The starting design is a nanobody that lays all three CDR loops across a helical face of its target, a cyclodeaminase/cyclohydrolase domain-containing protein from an unclassified Candidatus Omnitrophota bacterium.

Target sequence: MKPFRNYSLSEYTRVLSLKVPAPGGGSAAAVTAALGAALLSMVANYSFGKTGSRVKERKIKDCLRTSEQLRRRFLALVDLDAKAYLNFVKTRGAAPAKRNAARRKAAEVPMEVCKLCYKAVQLSPKLVLYGNKNLICDVRVALELLVAAFNAARVNVEINR

Starting nanobody: EVQLVESGGGLVQTGDSLRLSCAASGSEEEIPIMAWFRQAPGKQRELVARVIFDIVTKYADFAKVRFTISRDTAKQTVYLQMSSLRPEDTAVYYCAVRLFIYDYWGQGTQVTVSS

Co-folded model of the target and the binder:
Amino acid sequence: MKPFRNYSLSEYTRVLSLKVPAPGGGSAAAVTAALGAALLSMVANYSFGKTGSRVKERKIKDCLRTSEQLRRRFLALVDLDAKAYLNFVKTRGAAPAKRNAARRKAAEVPMEVCKLCYKAVQLSPKLVLYGNKNLICDVRVALELLVAAFNAARVNVEINR
Amino acid sequence: EVQLVESGGGLVQTGDSLRLSCAASGSEEEIPIMAWFRQAPGKQRELVARVIFDIVTKYADFAKVRFTISRDTAKQTVYLQMSSLRPEDTAVYYCAVRLFIYDYWGQGTQVTVSS
Repeated sequence: MKPFRNYSLSEYTRVLSLKVPAPGGGSAAAVTAALGAALLSMVANYSFGKTGSRVKERKIKDCLRTSEQLRRRFLALVDLDAKAYLNFVKTRGAAPAKRNAARRKAAEVPMEVCKLCYKAVQLSPKLVLYGNKNLICDVRVALELLVAAFNAARVNVEINR
Repeated sequence: EVQLVESGGGLVQTGDSLRLSCAASGSEEEIPIMAWFRQAPGKQRELVARVIFDIVTKYADFAKVRFTISRDTAKQTVYLQMSSLRPEDTAVYYCAVRLFIYDYWGQGTQVTVSS
């Protein structure tokens, strides 16, 4: 079975809607974050060659590198969330200490989604300041998606604490 | 760690204006999200306005016309300009920030609007 991150949009959303143990809300939060990061990368790509300054070009290039690293990591977290949940399910019937350890381990994935969303939003002032001014609305859309993904992932952090 | 100090509340008459301010300290990095909430007696705390850096703003429906959120990013200070105040705006107004996964709240400033 291929990783969920390699599903088509149609395949992923269908599986997400079904009565199956994975993917779930945490995986969906990671998908949402990946879309936000991708929009930041798109803005950076449309800004390259239009800044009028080598210093500004370097700033945009650094933003692109970071947003692409984040986008790829968010995609990996789509599948890591599913894996962590299935590993937690395997502790059903185990001693409370073992179940609690697995719950804490499973919470590491949504915590990382929150952390990386926080990092991603910090690219936005640079993209607005140095980037293509015609794409400010896409930065705003990215911020809304990243905040939504953060809030969604935070739900799972609070539940598993 | 992060400390929030609100000021600018008080007793005013219907139709008056007030400007609330909230200074955030104790964070070395720029705080992405700052907001104002309010809580009237016997009611749940509700969002008034939120800003992400100076790029995205969101207002509650009651605030869209009469209130303006802004911030001074250099001072990490968020403002709420309130105009055309009404008795139903009487509440404790709280400053809030999100730093990573934690939400921090000020102690609140009382706004009282008399008839």

Every structure here is a prediction, and every verdict on binding is drawn from those predictions with no measurement behind it. Numbering runs sequentially along each chain, without an antibody scheme. The nanobody residues discussed all fall at or before 103, and the target's at 111 or later.

CDR1 sits by the target's Y118, V121 and Q122. CDR2 covers a mostly nonpolar stretch that includes P125, V128 and L143, with a salt bridge to E144 beside it. CDR3 lies over M111, C114 and F150 and makes polar contacts with N151 and R154. This design is the first baseline, and each round mutates whichever design leads at the time.

The first round combines E29R and R50Y. In the baseline, E29 of CDR1 hydrogen bonds to the target's Y118 and Q122, and R50 of CDR2 makes the salt bridge to E144. The variant scores about level with the baseline and is set aside. R29 finds no lasting partner, while Y50 lies against P125 in a different binding pose. Because the nanobody has moved, the tie says little about what the old contacts are worth.

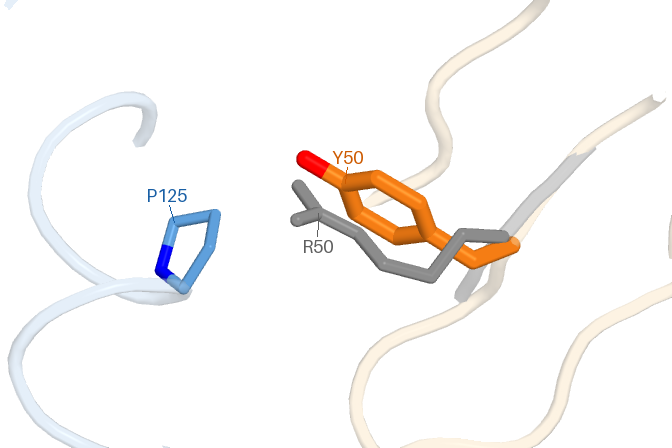
R50Y near the target's P125, with the old binder laid onto the new pose, the old side chain in gray, the new one in orange and target residues in blue. Each close-up shows one of several predicted models, with close polar atoms joined by dashes; some don't hold up in repeat predictions, and the text doesn't count them.

Next comes E29F with I55T. Besides E29's hydrogen bonds, this touches I55 in CDR2, whose side chain nestles among the target's S124, V128 and L143 while its backbone hydrogen bonds to R140. The pair is predicted to destabilize the complex severely, and the nanobody can no longer be placed reliably. Threonine is shorter and more polar than isoleucine and may suit that greasy patch poorly, though the two mutations are not separated here.

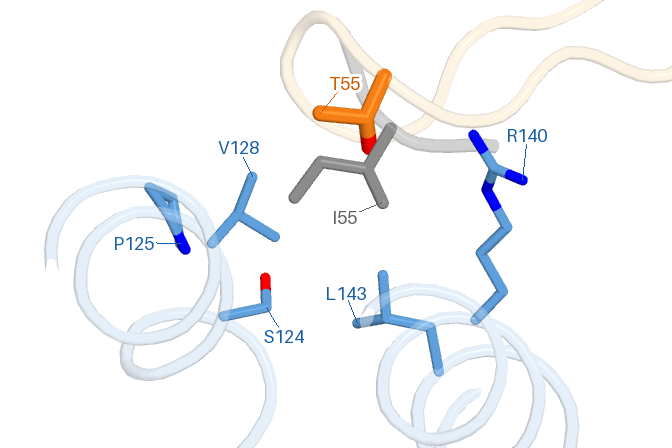
I55T, laid onto the earlier design's pose, with the target's S124, P125, V128, R140 and L143.

E29T then alters only the glutamate that bonds to Y118 and Q122. Predicted stability hardly moves. T29 keeps no persistent contact with the target, so those hydrogen bonds seem dispensable, perhaps because water serves an exposed polar group about as well. That points further toward I55T as the trouble in the previous round.

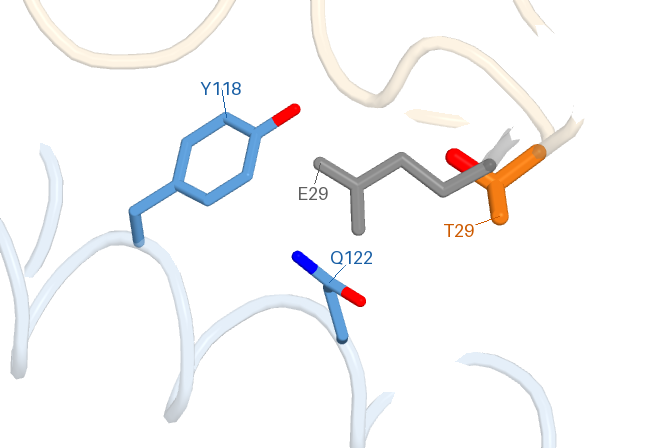
E29T beside the target's Y118 and Q122.

The fourth round pairs E29Y with F100G, taking out the same glutamate along with a CDR3 ring that lies across M111, C114, K115 and Y118. The result scores neither above nor below the baseline. Y29 stays clear of the target, and G100 only grazes Y118 and F150. The neighboring I101 leaves F150 and picks up K115, so a shift in the loop may make up for some of the missing ring.

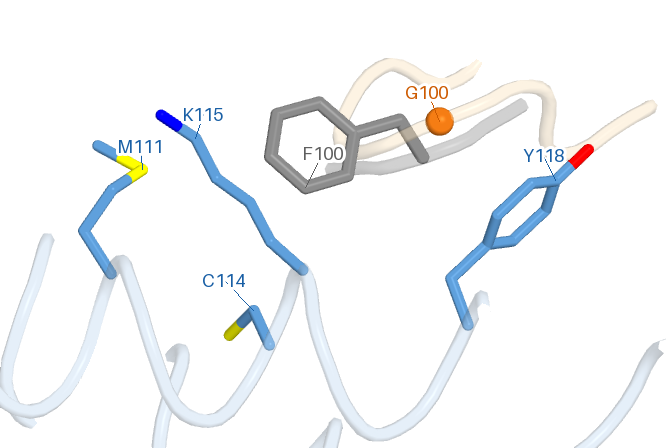
F100G with the target's M111, C114, K115 and Y118.

I33P replaces a CDR1 residue that just brushes the target's V147. It scores far below the baseline, with no dependable placement of the nanobody. So faint a contact hardly accounts for that. Proline restricts the backbone and removes an amide hydrogen, and it probably distorts the loop where it joins the framework strand.

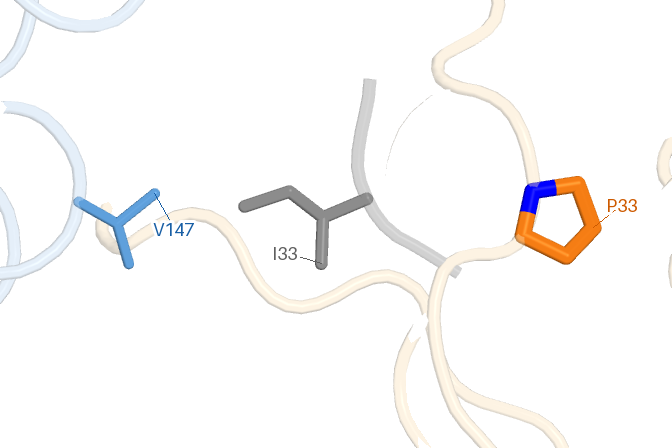
I33P, laid onto the earlier design's pose, near the target's V147.

In round six, I52Y puts a ring in place of a CDR2 isoleucine that leans on L143. The modelled complex is about as stable as before. Y52 reaches both L143 and V147, I55 gains side-chain contact with R140, and F100 meets F150. Meanwhile R50 loses its bridge to E144, and I101 comes away from M111 and F150. The gains and losses appear to cancel.

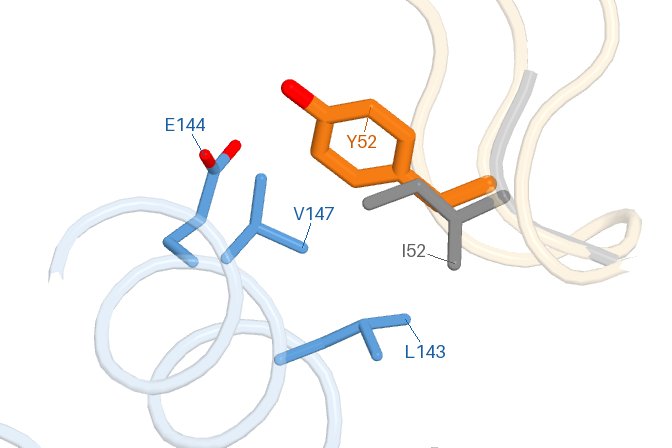
I52Y with the target's L143, E144 and V147.

P32I changes the CDR1 proline that rests against Y118 and V121. This too scores on a par with the baseline, which is still the starting design. I32 covers the same residues, the backbone of the nanobody's E30 bonds to Y118, and F100 touches F150. Another nonpolar side chain can apparently do the proline's job.

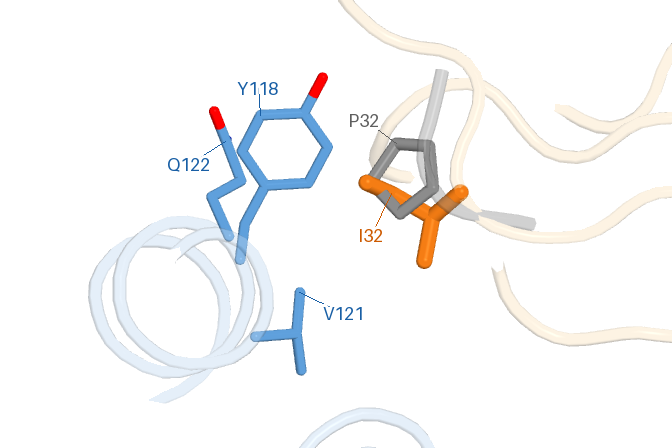
P32I with the target's Y118, V121 and Q122.

Round eight brings K58R and I101M. K58 in CDR2 has no regular target partner, while I101 in CDR3 sits on M111, C114 and F150. Together the mutations are predicted to stabilize the complex, and both enter the baseline. R58 forms a salt bridge with E144. M101 keeps the isoleucine's contacts and adds R154, through both its side chain and a backbone hydrogen bond. F100 gains F150, though D103 loses its bridge to R154. Methionine's longer, unbranched chain may follow this surface better, but either mutation could supply the gain.

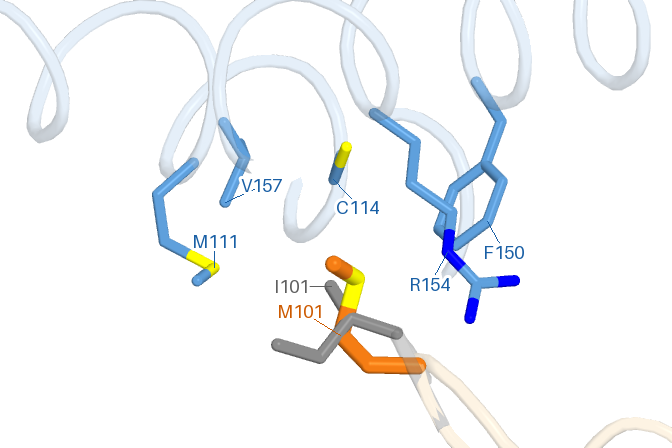
I101M with the target's M111, C114, F150, R154 and V157.

E29D and I55N follow. E29 by now only skims Y118 and Q122, whereas I55 still lies among S124, V128 and L143 with its backbone bonded to R140. The variant falls far below the baseline and yields no trustworthy pose. Since position 29 has accepted quite different side chains, the likelier cause is the polar amide at 55, which would shed water for a patch offering few bonding partners.

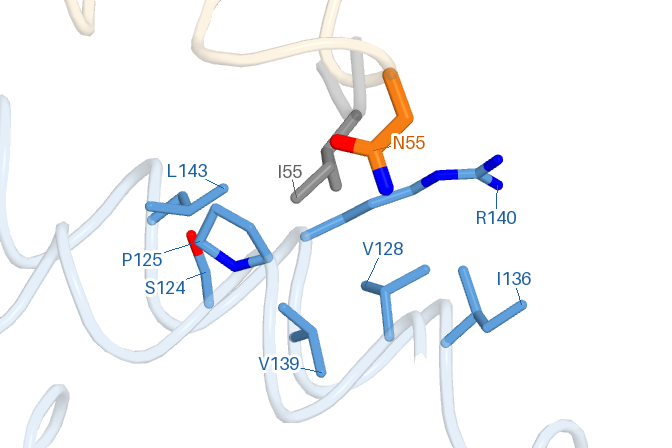
I55N, laid onto the earlier design's pose, with target residues including S124, V128, R140 and L143.

The tenth round makes F53N and I55L in CDR2. F53 spreads over V121, Q122 and P125, next to I55 on S124, V128 and L143. The combination is predicted to destabilize the complex. N53 hydrogen bonds to S124 and the V121 backbone and still touches P125. L55 retains V128, L143 and the backbone bond to R140, but not S124. V56 gains E144, and I52 slips off L143. The new hydrogen bonds may not repay the lost aromatic surface, although leucine's different shape could also contribute.

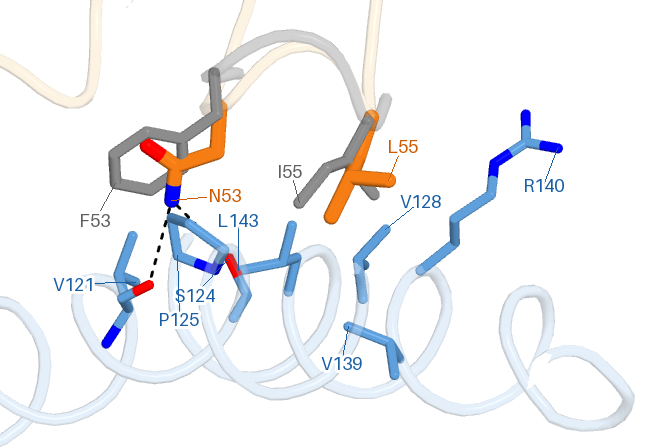
F53N and I55L with target residues including V121, S124, P125, V128 and L143.

I52L and F100W come next, at the isoleucine on L143 and the phenylalanine spanning M111, C114, K115, Y118 and F150. There is no appreciable change in predicted stability. Each new side chain meets the same target residues as the old one, so the larger tryptophan seems to find nothing extra to hold.

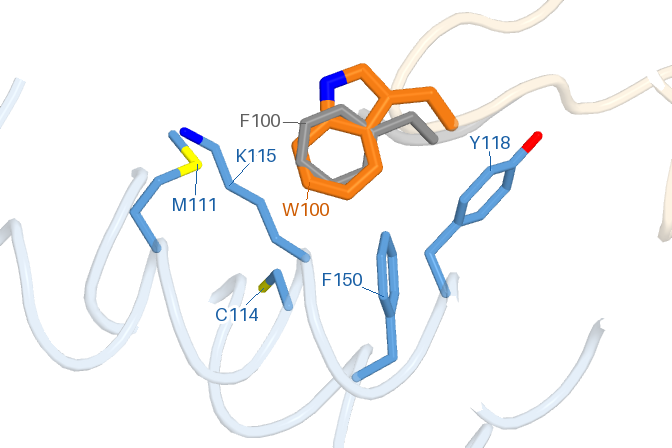
F100W with the target's M111, C114, K115, Y118 and F150.

P32K puts lysine at the proline that lies against Y118 and V121. It is predicted to destabilize the complex badly, and the binding pose becomes uncertain. Isoleucine was tolerated here, so losing proline's rigidity is unlikely to be the whole cause. More plausibly, a long charged side chain is ill suited to this nonpolar spot.

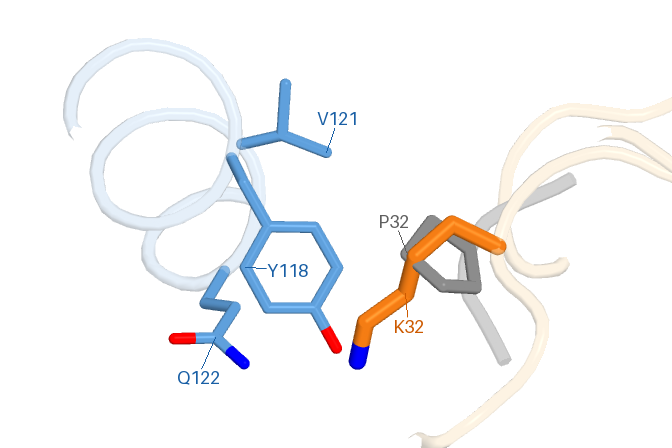
P32K, laid onto the earlier design's pose, with the target's Y118, V121 and Q122.

Round thirteen joins V56A to Y102N. V56 in CDR2 contacts R140 and L143, and Y102 in CDR3 has no consistent target contact. The variant scores far above the baseline and replaces it, bringing both mutations forward. A56 keeps the valine's partners, and N102 stays off the target. Elsewhere, I52 reaches V147 and D103 regains its salt bridge to R154. Smaller side chains may let the loops settle more closely, but the contacts do not fully explain so large a gain or show which mutation delivers it.

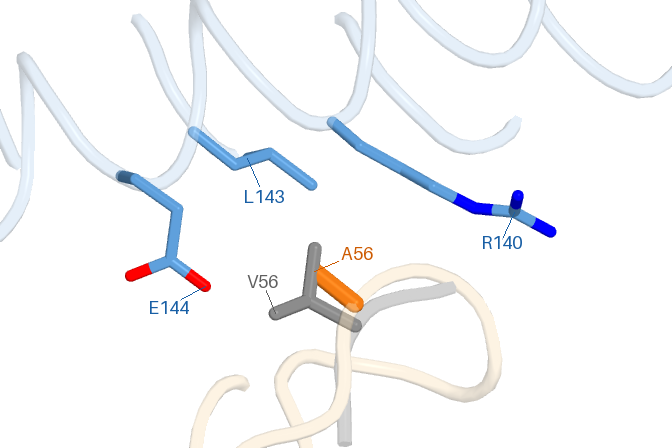
V56A with the target's R140, L143 and E144.

I33F then enlarges the CDR1 isoleucine that makes only glancing contact with V147. This mutation is predicted to stabilize the complex and joins the baseline. F33 lies against Y118, V121 and V147, reaching across neighboring target helices. It probably fills nonpolar space that isoleucine leaves open, and as the sole change it can take the credit.

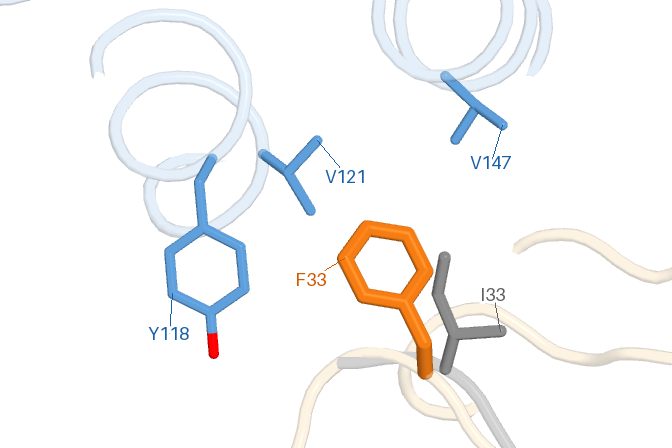
I33F with the target's Y118, V121 and V147.

Round fifteen tests F53T with F100W, changing the ring over V121, Q122 and P125 and the ring over M111, C114, K115, Y118 and F150. It scores below the baseline. T53 hydrogen bonds to S124 and touches P125, while W100 keeps only K115 and Y118. P32 picks up V121 and Q122, and I52 loses L143. Tryptophan was tolerated at 100 in an earlier background, so suspicion falls on 53, where a small polar residue again accompanies a decline.

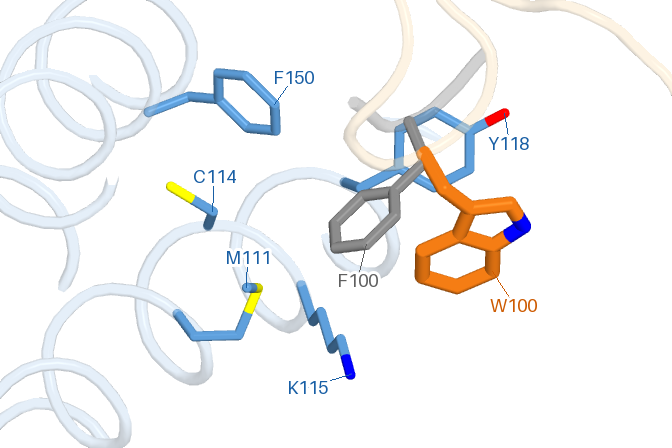
F100W with the target's M111, C114, K115, Y118 and F150.

F33I and R50N together remove the new ring on Y118, V121 and V147 and the arginine paired with E144. The predicted destabilization is large. Neither replacement holds a contact with the target. E29 returns to Y118, but A56 loses L143, R98 its hydrogen bond to N151, and M101 its backbone bond to R154. Undoing I33F should cost something, and the size of the drop suggests R50N adds to it. The bridge itself need not be the reason, since it vanished with I52Y at no net cost.

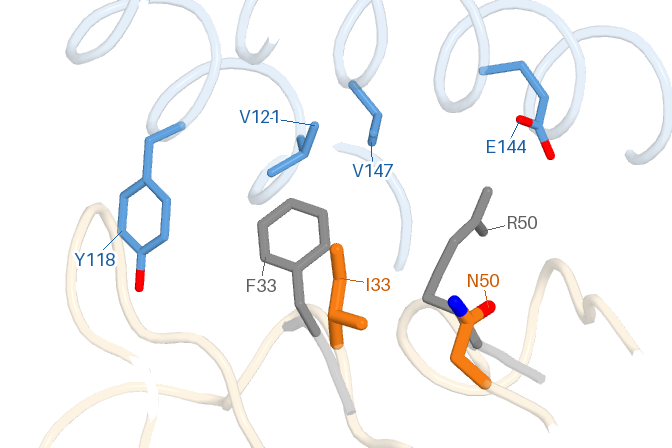
F33I and R50N with the target's Y118, V121, E144 and V147.

Round seventeen combines D54N and F100Y. D54 in CDR2 has no settled target contact, and F100 still spans M111, C114, K115, Y118 and F150. The variant scores much the same as the baseline and is not kept. N54 remains uninvolved, Y100 touches only Y118, and M101 no longer lies against R154. Once more, the contacts at 100 appear to matter less than their extent suggests.

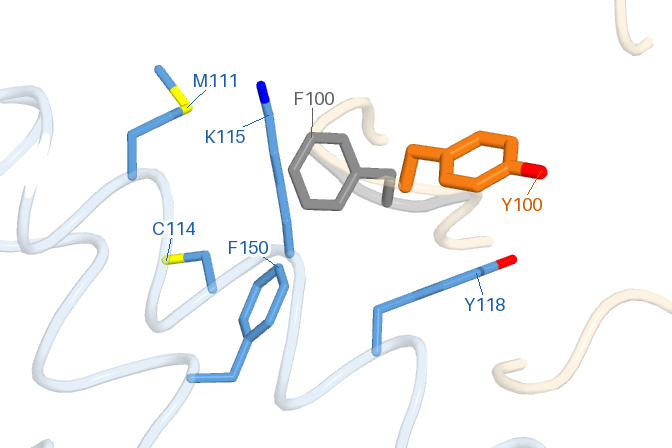
F100Y with the target's M111, C114, K115, Y118 and F150.

The best design overall is the one from round fourteen, carrying I33F, V56A, K58R, I101M and Y102N. It scores far above the start, and its interface is predicted with confidence.

Final nanobody: EVQLVESGGGLVQTGDSLRLSCAASGSEEEIPFMAWFRQAPGKQRELVARVIFDIATRYADFAKVRFTISRDTAKQTVYLQMSSLRPEDTAVYYCAVRLFMNDYWGQGTQVTVSS

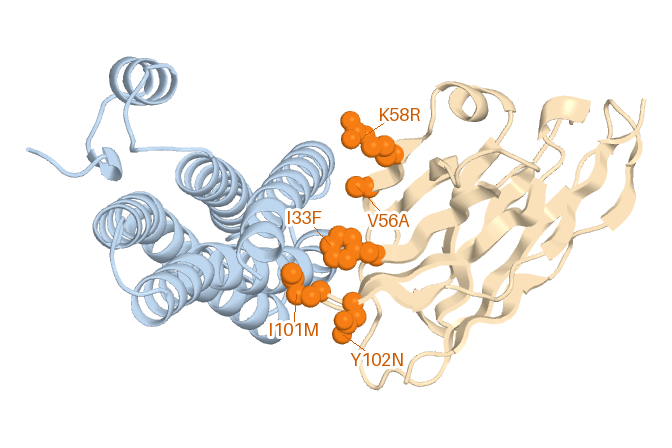
The whole final complex, with the target in pale blue, the nanobody in pale orange and the side chains that differ from the start as orange spheres.

Against this target, the predictions favor nonpolar coverage of the helical face, with polar contacts around it. They favor an aromatic ring at nanobody position 33 for Y118, V121 and V147, and a nonpolar residue at 32. In CDR2 they favor phenylalanine at 53 over V121, Q122 and P125, and isoleucine at 55 against V128 and L143, though both preferences rest on paired mutations. In CDR3, methionine at 101 reaches from M111 and C114 to F150, R154 and V157, supported by R98 at N151 and D103 at R154. Arginine at 50, facing E144, looks worth keeping.

Alanine at 56 with asparagine at 102 is favored as a pair. So is R58 with M101, although the R58 salt bridge is not among the final design's contacts. Positions 29, 52 and 100 accept varied side chains without a predicted gain. The changes to avoid are proline at 33, lysine at 32 and, most likely, small polar residues at 53 or 55.